Q: A tyrosine sits beside a phenylalanine on one helix of this site, in a carrier domain-containing protein from Mycobacteriaceae. How does this 79-residue minibinder meet it?

Target: MPATAIDPRVPLAEMGVDSVHAVSLVGDIEVYFDIDVDPTLVFDYPTLSHIADYIGDAIAEQRVVA

Starting binder: SPIPVKVYIVKQGVFKTEKEAEKKAEEIRDKLRKELKDNKDVFVGMLIARQGKIFVWAVFVLLVDDDKELLARVLDILN

Structure prediction before any mutation:
């Protein structure tokens, strides 16, 4: 079966991304977008697609005016 | 109420070393800065992943787009 280095629908752990790199990526994203991401997300075997959806939801919540 | 946004993932390549990937990522950042100015809706990232029996560095772009105009522009800028 040919391997693909990145597949947004595959859990990061299954692509060989270790938890240190996954946490680092999420941290970079948090800083870049200025959002608050639940740090346990990476431990629930997230995909890049799942992270993208989370980022979209978090950004949308920031744009709500109370 | 929240306003829906869509985040897209655009793959930009894989590289055998972190240095090569960092160079590509910075090239992409420079292109996007020039064409989009300091648009904060585009994040250039890297991650190490398995490709067969080796590990490689993958470069990708996350972009925030709720009307598909940014995605089309980014794809045109990056090929």
């Amino acid at each position: 079966m040919p391997a693909t280095a990145i597949d947004p629908r595959v859990p990061l752990a299954e692509m060989g991304v270790d938890s240190v790199h996954a946490v680092s990526l999420v941290g970079d994203i948090e800083v870049y977008f200025d959002i608050d991401v639940d740090p346990t997300l990476v431990f629930d075997y997230p995909t890049l697609s799942h992270i993208a959806d989370y980022i979209g939801d978090a950004i949308a919540e920031q744009r709500v005016v109370a | 109420s929240p306003i829906p946004v869509k985040v897209y993932i655009v793959k930009q390549g894989v590289f055998k070393t972190e240095k090569e990937a960092e160079k590509k990522a910075e090239e992409i950042r420079d292109k996007l800065r020039k064409e989009l100015k300091d648009n904060k809706d585009v994040f250039v990232g890297m991650l190490i992943a398995r490709q067969g029996k080796i590990f490689v560095w993958a470069v990708f772009v996350l972009l925030v787009d709720d009307d598909k105009e940014l995605l089309a522009r980014v794809l045109d800028i990056l090929n």

A: Every structure and binding outcome here is computed, not measured. The binder's Val42 makes a backbone hydrogen bond to that tyrosine, Tyr32, while its Phe43 rests against target Leu25, Asp28, Ile29, Tyr32 and Phe33. Elsewhere, the binder's three strands cover a largely nonpolar surface that includes target Ile6, Pro8, Leu48 and Ala52.

Q: What does F43M do on the second strand?

A: It is predicted to stabilize the complex, and this mutant becomes the working design. Methionine gives up target Leu25 but keeps the ring's other partners. Its flexibility may ease the fit, though the binder also shifts, so the gain need not be local.

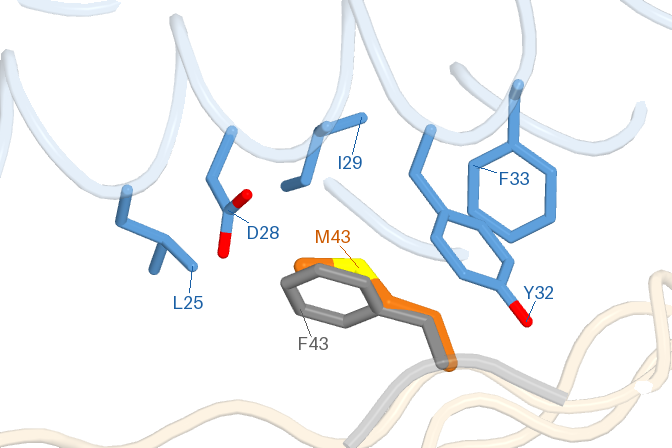
F43M, with the old side chain in gray, the new one in orange, and target Leu25, Asp28, Ile29, Tyr32 and Phe33 in blue. These views use one predicted model apiece and draw its polar contacts as dashes; the text counts only contacts that most of the models share.

Q: And V7P, on the first strand?

A: Predicted binding is much weaker, so valine stays. It touches target Pro8 and Leu48, whereas proline meets Ala52 in a repositioned complex. Proline lacks a backbone NH and may distort the strand in this setting.

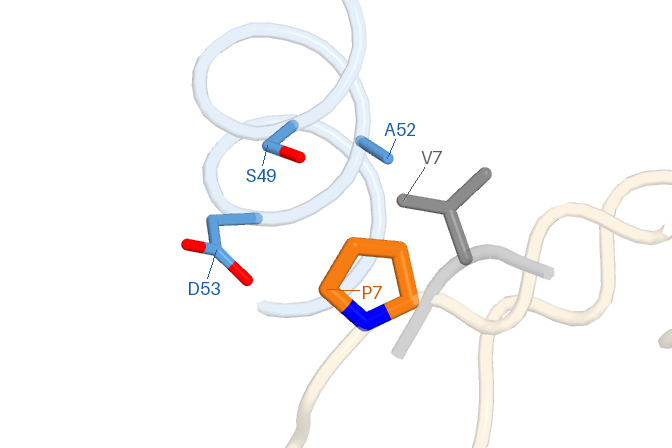
V7P near target Ser49, Ala52 and Asp53, with the old binder overlaid on the new pose.

Q: What about V44P, on the second strand?

A: Predicted binding is stronger, and the change is kept. Valine has no consistent partner, but proline lies against target Tyr32, and such rings often pair well. The binder's helix also engages, with its Glu18 reaching target His21 and its Arg29 forming a salt bridge to target Asp28.

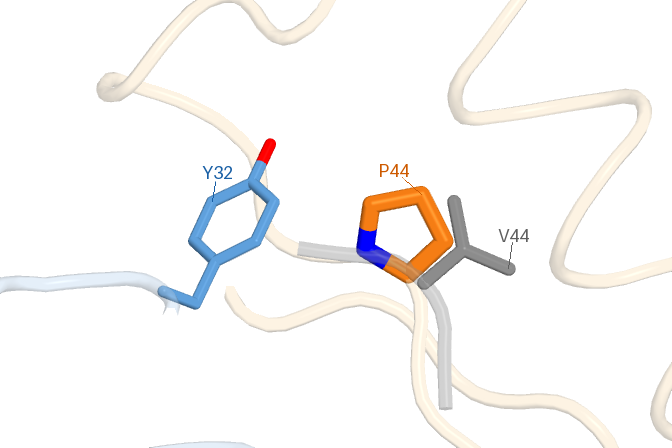
V44P beside target Tyr32.

Q: How do E18R, E22T and R33E fare together on that helix?

A: They are predicted to destabilize the complex and are dropped. Binder Arg18 turns a like-charge encounter with target Asp18 into a salt bridge. However, both original glutamates' hydrogen bonds to target His21 vanish, as do the salt bridges from binder Arg29 and Arg33 to target Asp28. Those losses plausibly outweigh the gain.

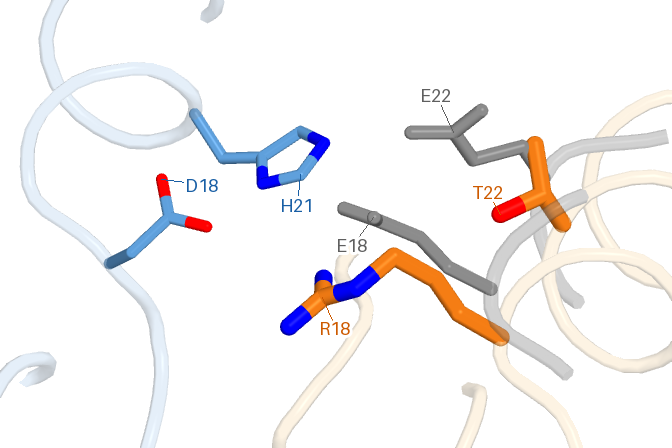
E18R and E22T with target Asp18 and His21.

Q: Does F60I, on the third strand, make a difference?

A: Predicted binding is essentially unchanged, and phenylalanine remains. Both side chains reach target Leu25 and Leu48, suggesting that nonpolar bulk serves here with or without a ring.

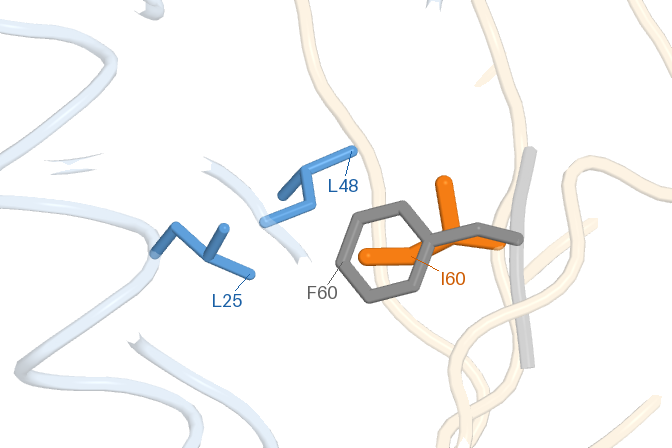
F60I against target Leu25 and Leu48.

Q: What happens with S1I, V14F and L47Q?

A: This mutant is predicted to destabilize the complex greatly and is set aside. Binder position 47 trades nonpolar contact with target Val17, Leu25 and Leu48 for contact with His21 and a hydrogen bond to its backbone. Binder position 1 still only grazes target Ala60, and position 14 has no lasting partner. This mutant alone cannot assign the blame.

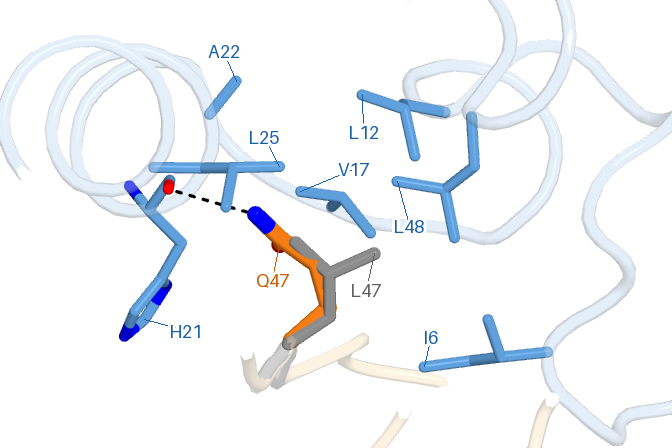
L47Q among target Val17, His21, Leu25, Leu48 and their neighbors.

Q: And R29Q, in the helix?

A: Predicted binding holds level, and arginine stays. Glutamine loses the salt bridge and merely brushes target Asp28. Binder Arg33 pairs with the same aspartate, which may cushion the loss.

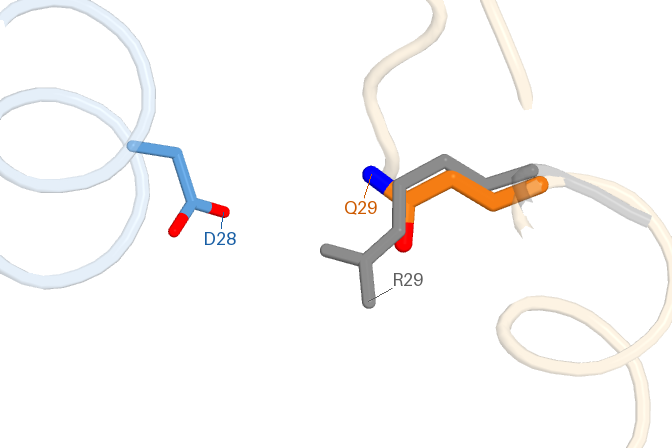
R29Q next to target Asp28.

Q: What about combining E18R, E22L and R33W?

A: Much weaker binding is predicted, so none is adopted. Binder Arg18 again pairs with target Asp18, and the tryptophan maintains contact with target Tyr32. Yet the helix again loses its hydrogen bonds to target His21 and both bridges to Asp28, suggesting that this polar network matters collectively.

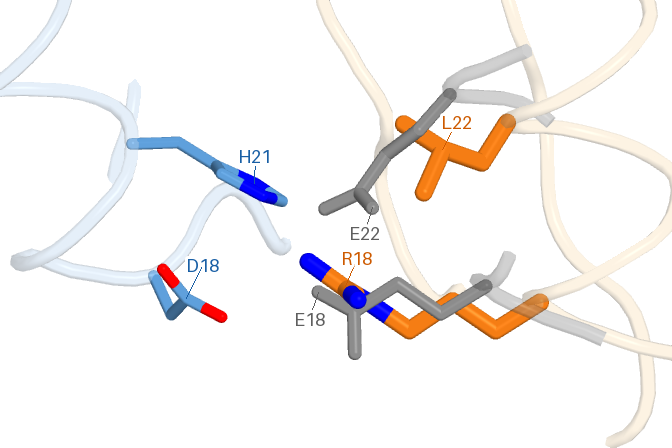
E18R and E22L with target Asp18 and His21.

Q: How does M43R do?

A: It is predicted to destabilize the complex sharply, and methionine stays. Arginine hydrogen-bonds to the backbone of target Asp28 and still touches Tyr32 and Phe33, but loses Ile29. A charged group probably suits this greasy patch poorly.

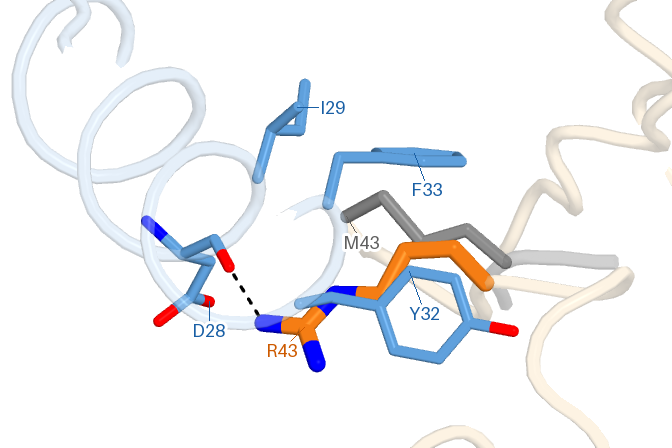
M43R amid target Asp28, Ile29, Tyr32 and Phe33.

Q: What does L47Q do by itself?

A: Predicted binding is about the same, and leucine is retained. Glutamine again swaps the nonpolar partners for target His21, while new contacts appear elsewhere. The earlier triple mutant's large drop therefore seems to involve S1I, V14F or the combination, for reasons the contacts leave unclear.

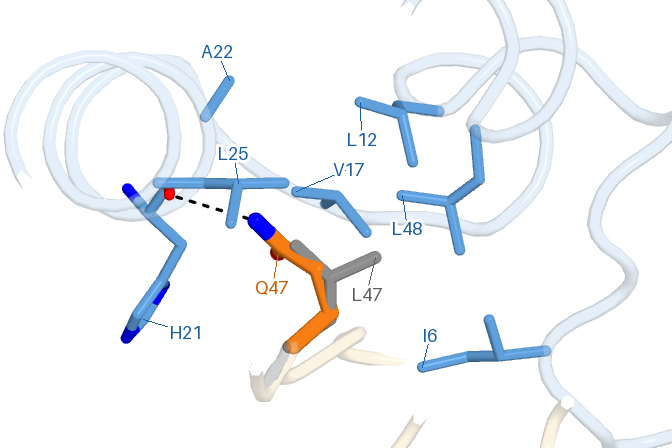
L47Q with surrounding target residues, including Val17, His21, Leu25 and Leu48.

Q: And V7Y?

A: Predicted binding is weaker, so the working design keeps valine. Tyrosine preserves contact with target Pro8 and Leu48 and adds a hydrogen bond to Ser49. But binder Gln12 loses its hydrogen bond to the backbone of target Ile6, perhaps because the larger ring disturbs the fit nearby.

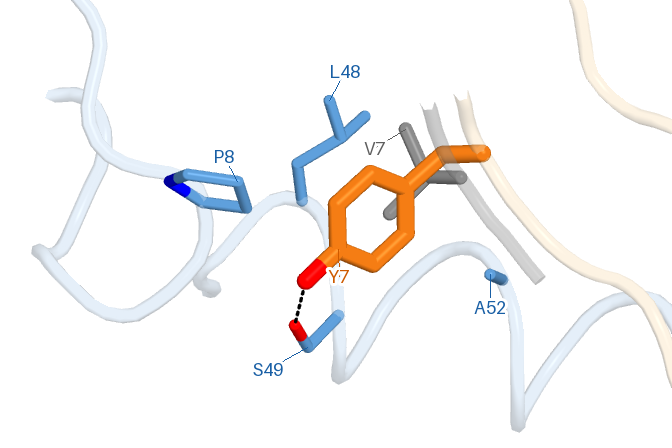
V7Y near target Pro8, Leu48, Ser49 and Ala52.

Q: What comes of I48Q, on the second strand?

A: The mutant has far weaker predicted binding and is discarded. Glutamine touches target His21, as isoleucine does, and even hydrogen-bonds to it. Nonpolar cover for that ring may be worth more than the bond, although contacts with target Gly56 and Ile6 are also lost elsewhere.

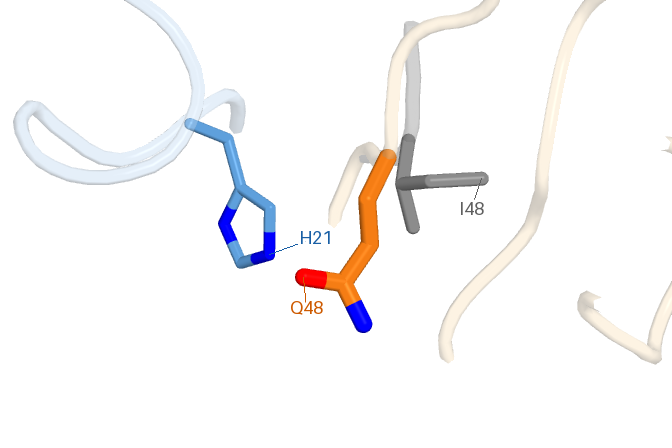
I48Q beside target His21.

Q: How about S1N, N39D and P44G together?

A: They are predicted to destabilize the complex and are not kept. Binder loop positions 1 and 39 hold their contacts, but glycine loses proline's contact with target Tyr32, and binder Lys40 lets go of that tyrosine too. P44G is a plausible cause, though it is not isolated.

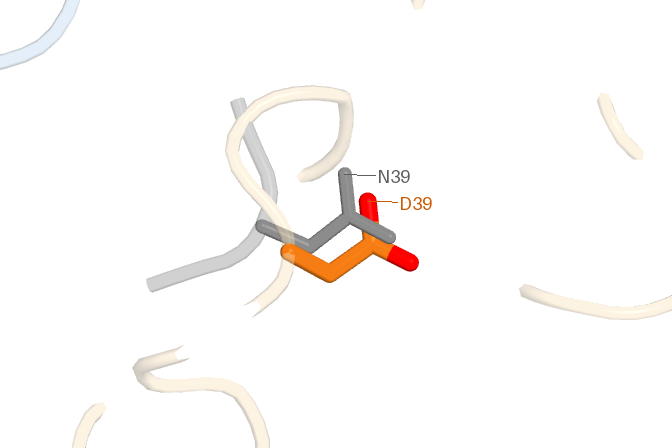
N39D, with no target residue close enough to draw.

Q: What about I3V, near the binder's amino terminus?

A: There is no appreciable change in predicted binding, so isoleucine stays. A backbone hydrogen bond to target Gly56 goes, but valine still lies against Gly56, Ile59, Ala60 and Arg63, which apparently suffices.

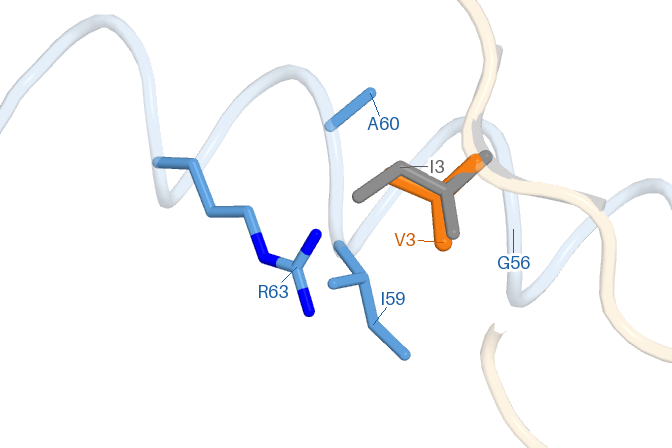
I3V along target Gly56, Ile59, Ala60 and Arg63.

Q: And M43N?

A: Predicted binding is far weaker, and the change is rejected. Asparagine reaches target Tyr32 and Phe33 but not Asp28 or Ile29, and binder Asn39 and Lys40 lose hydrogen bonds to the tyrosine. As with arginine, the likely problem is polarity where nonpolar bulk fits.

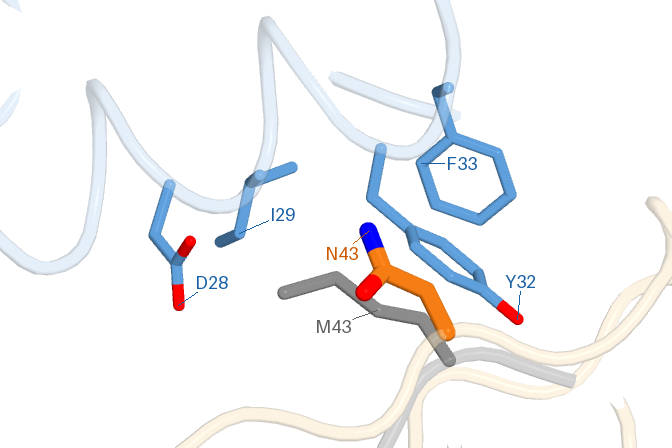
M43N with target Asp28, Ile29, Tyr32 and Phe33.

Q: What does the charge reversal K19E do?

A: It leaves predicted binding about where it is, and lysine remains. Neither residue at this helix position makes a sustained contact with the target.

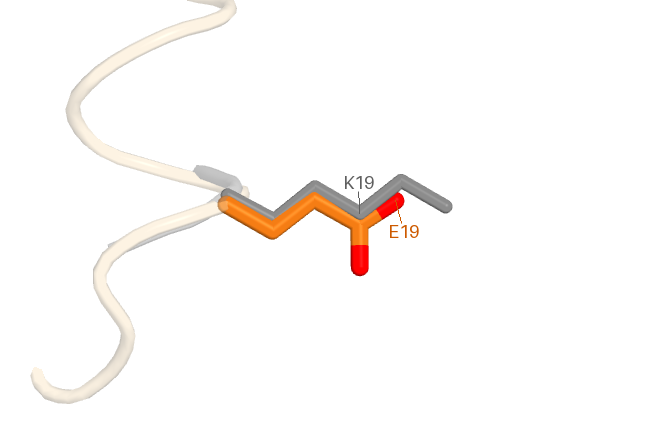
K19E, with no target residue near enough to show.

Q: How do V7P, V42I and M43F fare together?

A: They are predicted to stabilize the complex, and all three enter the working design. Proline now keeps target Pro8 and Leu48 while adding Ala52. Isoleucine preserves the backbone hydrogen bond to target Tyr32, and phenylalanine regains target Leu25. No single change can take the credit. The earlier single mutants favor valine at 7 and methionine at 43, so context, now including binder Ile42 and Pro44, seems to matter.

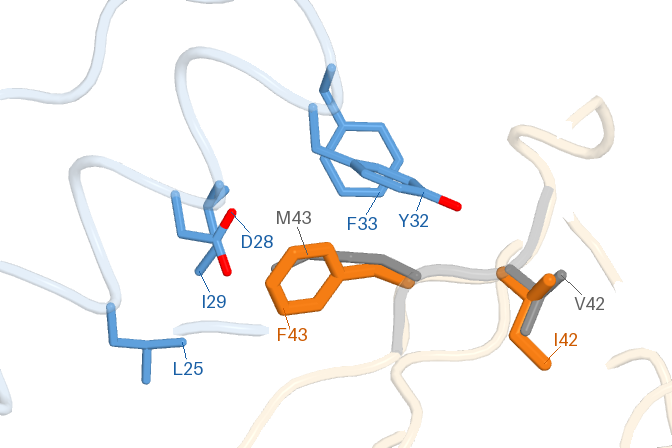
M43F and V42I with target Leu25, Asp28, Ile29, Tyr32 and Phe33.

Q: And K40V, in the loop before the second strand?

A: A large destabilization is predicted, so lysine stays. Its long side chain leans on target Tyr32, whereas valine only skims Phe33. The binder shifts, and its Ile3 loses target Gly56, Ile59 and Ala60. A new salt bridge from binder Asp41 to target Arg63 apparently cannot compensate.

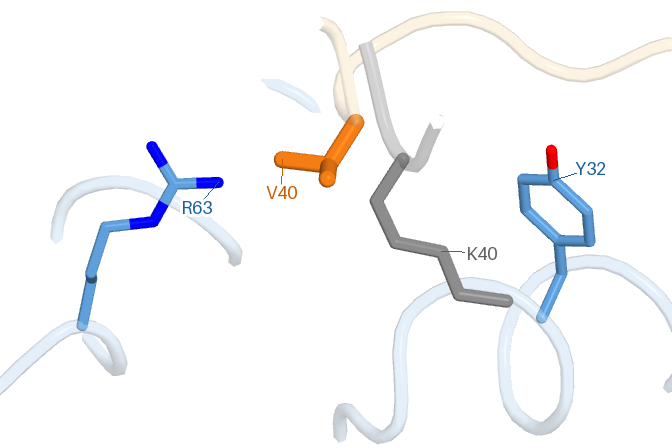
K40V with target Tyr32 and Arg63.

Q: Which design comes out best overall?

A: The one carrying V7P, V42I and V44P, with position 43 back to phenylalanine. Its predicted binding is much stronger than the starting binder's, and its interface is modelled with confidence.

Final binder: SPIPVKPYIVKQGVFKTEKEAEKKAEEIRDKLRKELKDNKDIFPGMLIARQGKIFVWAVFVLLVDDDKELLARVLDILN

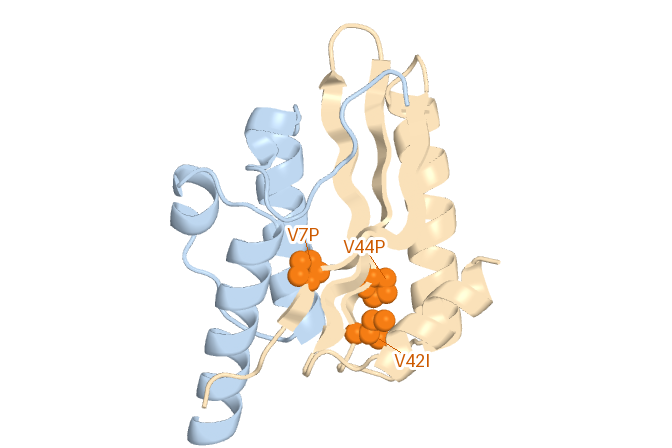
The whole final complex, with the target pale blue, the binder pale orange, and side chains that differ from the start as orange spheres.

Q: What does this target want from a binder?

A: The predictions favor close packing around target Tyr32 and Phe33. That means a large nonpolar residue at binder position 43, phenylalanine or methionine depending on context, with proline at 44, lysine at 40 and a backbone hydrogen bond from 42.

Around target His21, they favor binder Ile48 and hydrogen bonds from binder Glu18 and Glu22, along with an arginine on the helix to pair with target Asp28. The support for those helix contacts comes from combined changes. Against target Pro8 and Leu48, they favor a compact nonpolar residue at binder position 7, though proline succeeds only alongside other changes. Binder positions 3, 19, 29, 47 and 60 each tolerate the single substitution examined.

The predictions argue against arginine or asparagine at 43, glutamine at 48, valine at 40, tyrosine at 7, and stripping the helix of its polar contacts. An added hydrogen bond or salt bridge does not ensure stronger predicted binding when existing contacts are lost along the way.